The target is a BrnT family toxin from the Terrabacteria group. Its site combines exposed hydrophobic side chains with polar and charged neighbours, spread over helices, strands and loops.

Target sequence: MDVHQVFNGPMIINSDDREYYGENRWIGTGFLGNTIVVVVFTEKYKDTIRIISARKANKHERKEFEQELAYRLG

Starting antibody Fv: VH: QVQLQQSGAELVKPGASVKISCKASGVTSDFSWINWVKQRPGKGLEWIGQISLSNGYTNYNGKFKGKATLTADKSSSTAYMQLSSLSSEDSAVYFCARGSGVGGFIGMDYWGQGTSVTVSS VL: DIQMTQTTSSLSASLGDRVTISCRASQDVRKFLNWYQQKPDGTVKLLIYYANKLESGVPSRFSGSGSGTDYSLTISNLEQEDIATYFCQQVRTVPYTFGGGTKLEIK

A model of the two together, with the target as the first chain:
């Protein structure tokens, strides 16, 4: 399953407070198929996203994502 | 370098439809999004919606659901917006603009030149 | 929808001045706030994203600040090329609404 597909759907993005070697680090939550995933990534030249990690959202993260997404769409 | 080239100006009758194209060149990312923005004189900017060039996923401003339809042709890196049931309120300049990888959180970093649509009675 | 308000619709300033353009959101936008420049010929360019991050190629005399509902764009050492209309845009929630714009003129 290609994790990059998460960037083609709705996402909730937050800044990670930590800098990563002079790059901004972001935490995104979004859909990968029917699964909600949490992706940590950096931007590079705005045309390149480097994924640091990806995992399934836990129950708390999924509820927060669903609530924020409903707020964003509602 | 990224460039967005839009199709030319349109003069159309009320009730008709128009389809505007936006061809992206120099794009190297599979997760680019094309946003569409309406600008009427004196009315500022309105965000219409966006479409992923990679898989055609869309987000719409609810105000434009039923008015605007966004499609894309991945092989030509071209996005399209069709405006239906045109009225004088649809007369405007329409921009396309690229949003990088995350649905616009980096902003719309490259803009097309705009396409003027004039709906004449 | 989140309403974006730029209360100053036009602004006159002198070359070399420091100007600040304000933008207020009707709801917290969590720094998901961009600034754009539209030149008189209609061309549009991203200046600032995520409230305070400078877009590549934009002169450092441009800066952004703010959080919550209150944001601003500051232009220091104003130059002739800065004649333009400036728009804020929130990107926290669909629809990604713009402010009404602030037209900057050099006197």

Numbering is sequential along each chain. Antibody residues are marked heavy or light, and unmarked residues are the target's. All structures and outcomes here are computational predictions, with nothing measured at the bench. Each step edits the baseline, the best design so far.

The first step is light T93R. The threonine rests against R72 and hydrogen-bonds to its backbone. Predicted affinity rises sharply, and the edit joins the baseline. The arginine lies along both Y71 and R72 and bonds to the backbone of Y71, so its longer reach probably lets it cover more of this helix.

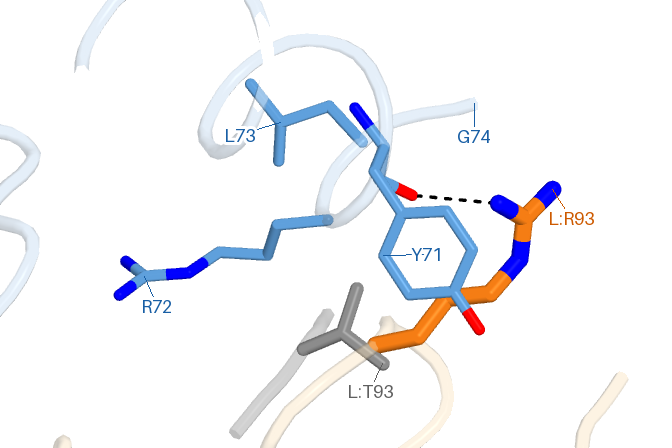
Light T93R beside Y71 and R72, with the old side chain gray, the new one orange and target residues blue. Only one of the repeated predictions is pictured each time, with dashes for its possible hydrogen bonds; the description keeps to bonds found in a majority of the models.

Next comes heavy F31Y + heavy I106F. The phenylalanine touches F7 and N8, and the isoleucine touches W26. The pair is predicted to strengthen binding and is kept. Heavy Y31 contacts H4, F7 and I49 and hydrogen-bonds to the I49 backbone, while heavy F106 spans W26, F41 and E43. The added hydroxyl, the new ring among aromatic neighbours, or both could be responsible.

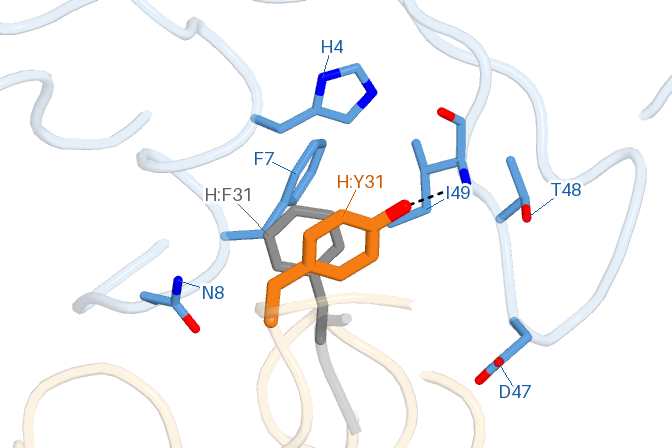
Heavy F31Y with H4, F7, N8 and I49.

Heavy F105I + light R30D replaces a ring lying against I13 and R72 and an arginine paired with E68. Predicted affinity holds about level, so the baseline stays. The isoleucine only grazes I13 and the aspartate has no lasting partner, suggesting that the old contacts are dispensable here.

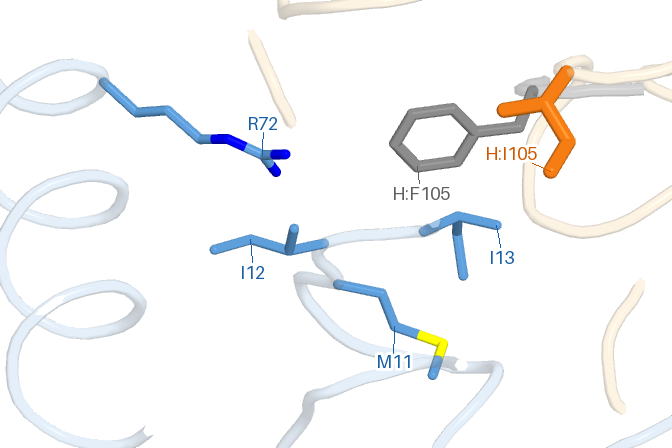
Heavy F105I with M11, I13 and R72.

Heavy G103M adds a side chain where glycine makes no consistent contact. The design ranks lower and is set aside. Methionine reaches P10 and M11, while heavy D109 loses contact with K46. The loop may prefer glycine's flexibility, though the contacts do not settle the cause.

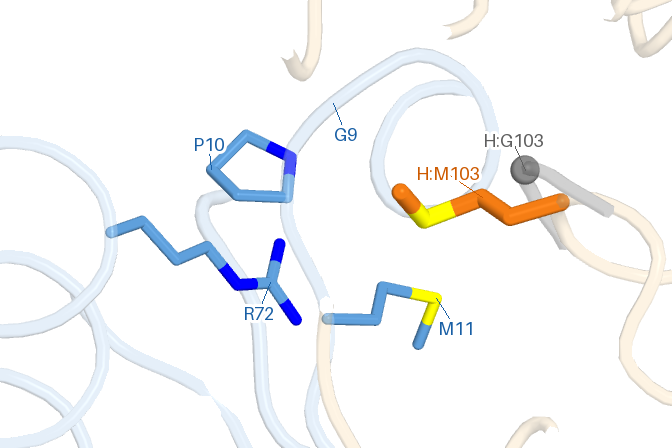
Heavy G103M near P10 and M11.

In heavy S52N + light K53N, the old residues hydrogen-bond to N8 and N24, respectively. The ranking hardly moves, and neither edit is kept. Heavy N52 still bonds to N8, whereas light N53 only brushes N24, so the lysine's bond may contribute little.

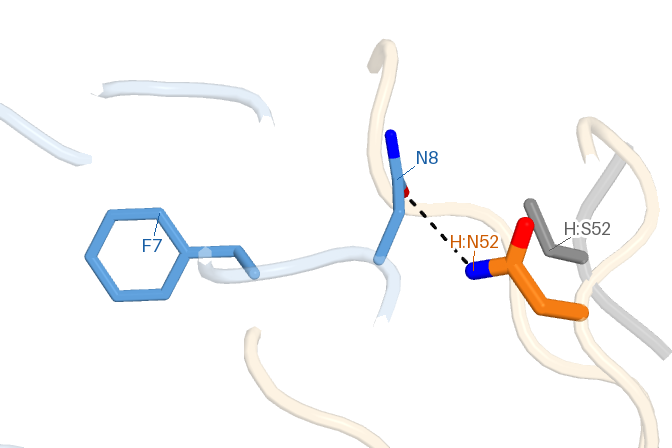
Heavy S52N beside F7 and N8.

Heavy S52A + heavy V102P + heavy F105L changes the serine bonded to N8, a valine against F7, I13 and F41, and the ring against I13 and R72. Together they are predicted to stabilize the complex, and all three enter the baseline. Alanine nearly lets go of N8, proline sits on F7, G9 and M11, and leucine meets W26 and F41. Proline may shape the loop so that leucine reaches this aromatic patch, but no single edit can claim the gain.

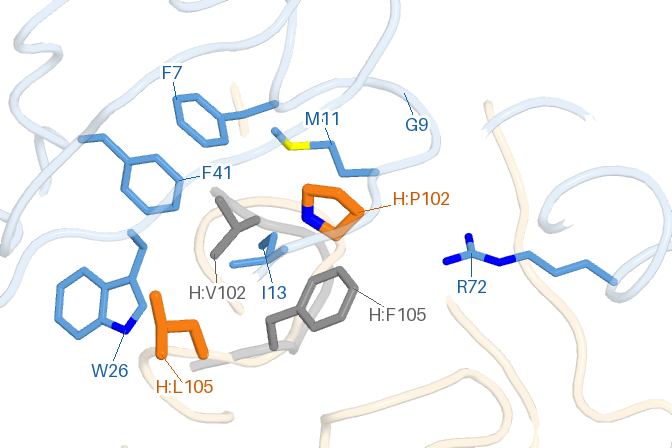
Heavy V102P + heavy F105L with F7, M11, W26 and F41.

Heavy A52Y puts a large ring where alanine just skims N8. Predicted affinity falls steeply, so alanine stays. The tyrosine presses on N8, the antibody shifts on the target, and heavy T28, S29 and D30 lose hydrogen bonds to D47 or N8. Since serine, asparagine and alanine are all accommodated here, tyrosine is probably too bulky.

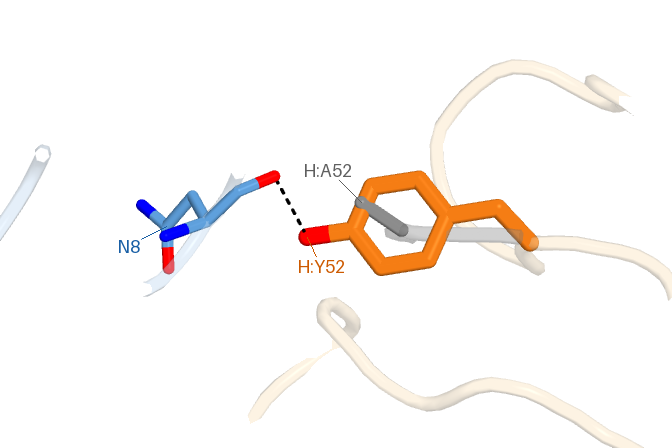
Heavy A52Y beside N8.

Heavy R98M + light R92F removes two arginines. The first forms a salt bridge with D47 but sits near the positive K44, and the second hydrogen-bonds to N14 and the I13 backbone. Predicted binding is essentially unchanged, and the baseline stands. Methionine finds no stable contact, and phenylalanine makes only glancing ones. Relief of repulsion from K44, which gains a bond to heavy S100, may offset the losses.

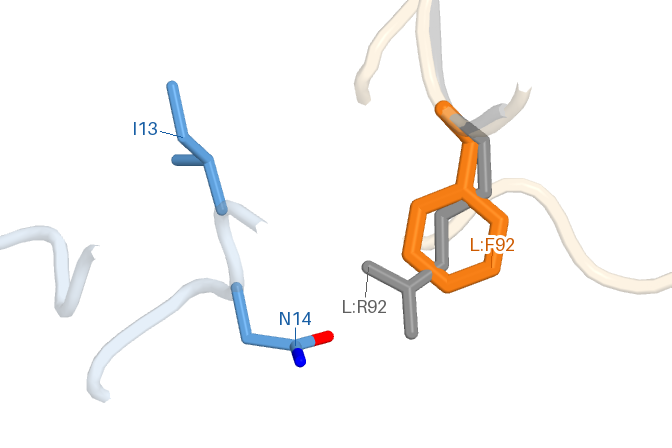
Light R92F with I13 and N14.

Heavy Y31T + heavy S100G + heavy P102L alters the tyrosine on H4, F7 and I49, a serine loosely touching K44, D47 and I49, and the proline on F7, G9 and M11. This design ranks far lower and is dropped. Threonine touches F7 and N8 but lacks the I49 backbone bond, glycine skims D47, and leucine contacts F7, I13, F41 and I49. Losing the tyrosine's anchorage or the proline's rigidity could outweigh the new hydrophobic contacts.

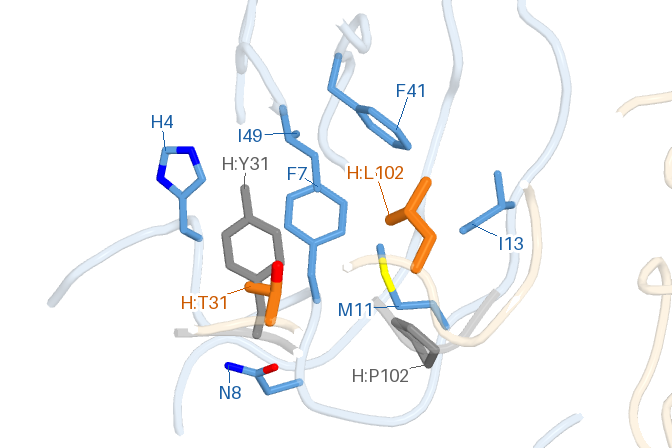
Heavy Y31T + heavy P102L with H4, F7, F41 and I49.

In heavy T28V + heavy W33A + heavy Y57F, the original threonine bonds to D47, the tryptophan covers N8 and G9 and bonds to the F7 backbone, and the tyrosine lies on G9 and P10. The edits are predicted to destabilize the complex greatly and are discarded. Phenylalanine preserves the tyrosine's contacts, while valine and alanine both disengage, making those two the likelier causes.

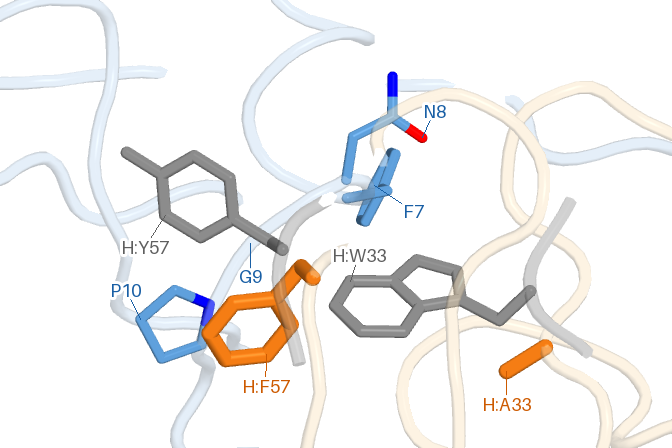
Heavy Y57F + heavy W33A along F7, N8, G9 and P10.

Heavy F106W + light Y49N enlarges a ring set among W26, F41, E43, K44 and I49 and replaces a framework tyrosine bonded to E43. Predicted affinity falls, leaving the baseline as it is. Tryptophan keeps all those neighbours except K44, and asparagine makes no lasting contact. The cost may come from the missing E43 bond or a poorer fit of the larger ring.

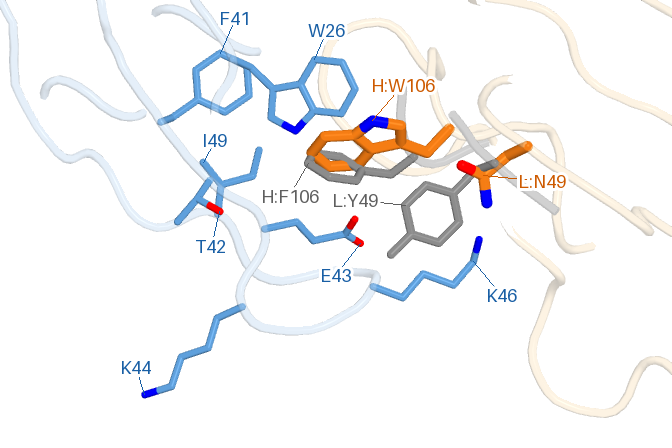
Heavy F106W + light Y49N with W26, F41, E43 and K44.

Light Y49L + light Y50D exchanges adjacent tyrosines, the first bonded to E43 and the second resting on W26. The pair is predicted to weaken binding severely and is not kept. Both replacements touch W26, but the E43 bond disappears and the antibody changes position. A charged aspartate is plausibly a poor substitute for a ring against tryptophan, though its effect is not isolated.

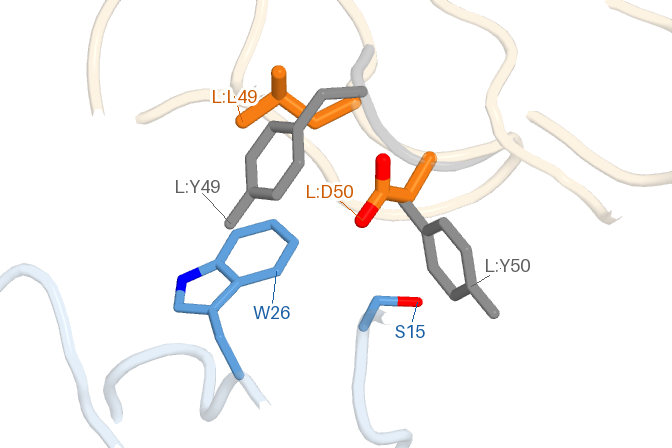
Light Y50D + light Y49L near S15 and W26, with the old binder laid onto the new pose.

Heavy S32R + heavy N55Y + heavy P102L replaces a serine grazing N8, an asparagine bonded to the N8 backbone, and the proline over F7, G9 and M11. A large fall in predicted affinity follows, and the baseline remains. Arginine gains a salt bridge with D47, tyrosine touches N8 without the bond, and leucine meets F7, M11 and I13. The antibody also moves, and heavy T28 and S29 lose D47, so the added bulk may disrupt more than it contributes.

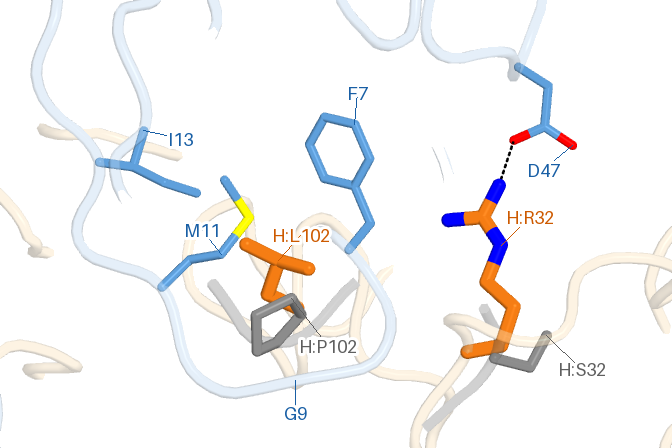
Heavy P102L + heavy S32R with F7, M11, I13 and D47.

Heavy F106S + light Y50R puts polar side chains in place of two rings on W26, the first of which also reaches F41, E43, K44 and I49. The result ranks much lower and is set aside. Serine makes just a hydrogen bond to E43, while arginine stays on W26 and bonds to S15. These bonds apparently cannot repay the lost aromatic packing.

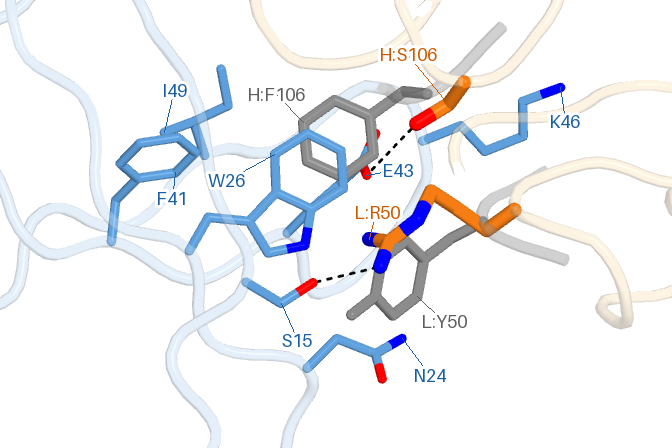
Heavy F106S + light Y50R with S15, W26, F41 and E43.

Heavy G103M returns, now in the loop carrying heavy P102 and L105, where the glycine lightly touches I13. Predicted affinity is about the same, and glycine is retained. Methionine contacts P10, M11 and R72, but the antibody shifts and heavy N59 and K65 lose bonds to R72. Gains and losses may cancel, and the contrast with the earlier attempt suggests that this edit's effect depends on its surroundings.

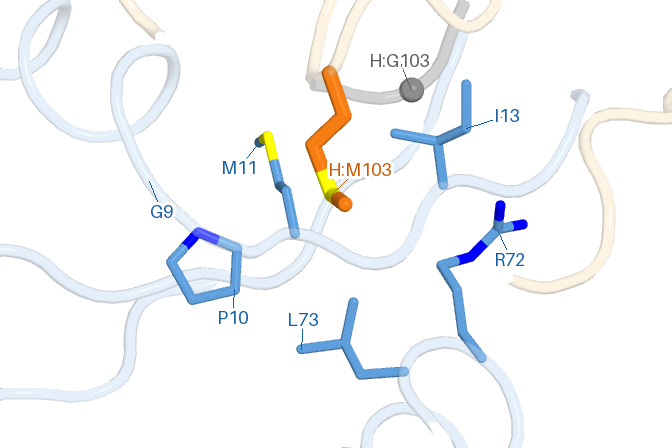
Heavy G103M with P10, M11, I13 and R72.

The best design is the baseline from the sixth step, carrying light T93R + heavy F31Y + heavy I106F + heavy S52A + heavy V102P + heavy F105L. It ranks far higher than the start, and its interface is predicted with confidence.

Final sequence: VH: QVQLQQSGAELVKPGASVKISCKASGVTSDYSWINWVKQRPGKGLEWIGQIALSNGYTNYNGKFKGKATLTADKSSSTAYMQLSSLSSEDSAVYFCARGSGPGGLFGMDYWGQGTSVTVSS VL: DIQMTQTTSSLSASLGDRVTISCRASQDVRKFLNWYQQKPDGTVKLLIYYANKLESGVPSRFSGSGSGTDYSLTISNLEQEDIATYFCQQVRRVPYTFGGGTKLEIK

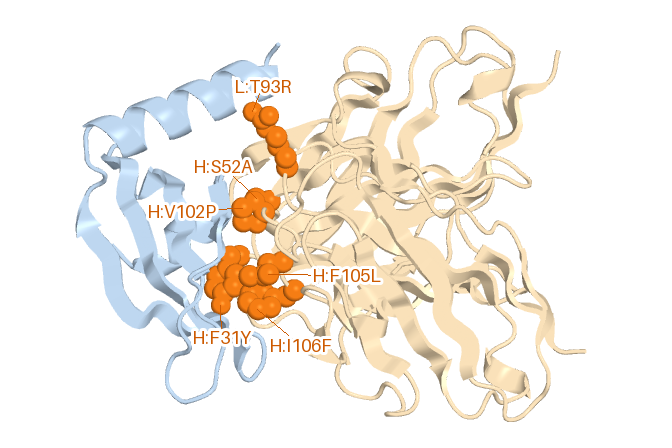
The whole final complex, with the target pale blue, the binder pale orange and side chains that differ from the start as orange spheres.

The predictions favor hydrophobic cover for the target's F7, W26, F41 and I49: tyrosine at heavy 31, proline at heavy 102, leucine at heavy 105, phenylalanine at heavy 106 and tyrosine at light 50. Most of this evidence comes from combined edits. The clearest single gain is arginine at light 93, which in the final model lies against Y71 and pairs with E68. Around the hydrophobic patch, the predictions favor keeping the hydrogen bonds from heavy T28 and S29 to D47, heavy W33 and N55 to the backbone of F7 and N8, and light Y49 to E43.

They argue against a bulky ring at heavy 52 and show no benefit from methionine at heavy 103. Combinations that put leucine at heavy 102, or polar side chains in place of the rings on W26, also rank poorly. A new contact is no guarantee of higher predicted affinity, especially when it comes with a shift of the antibody and the loss of existing hydrogen bonds.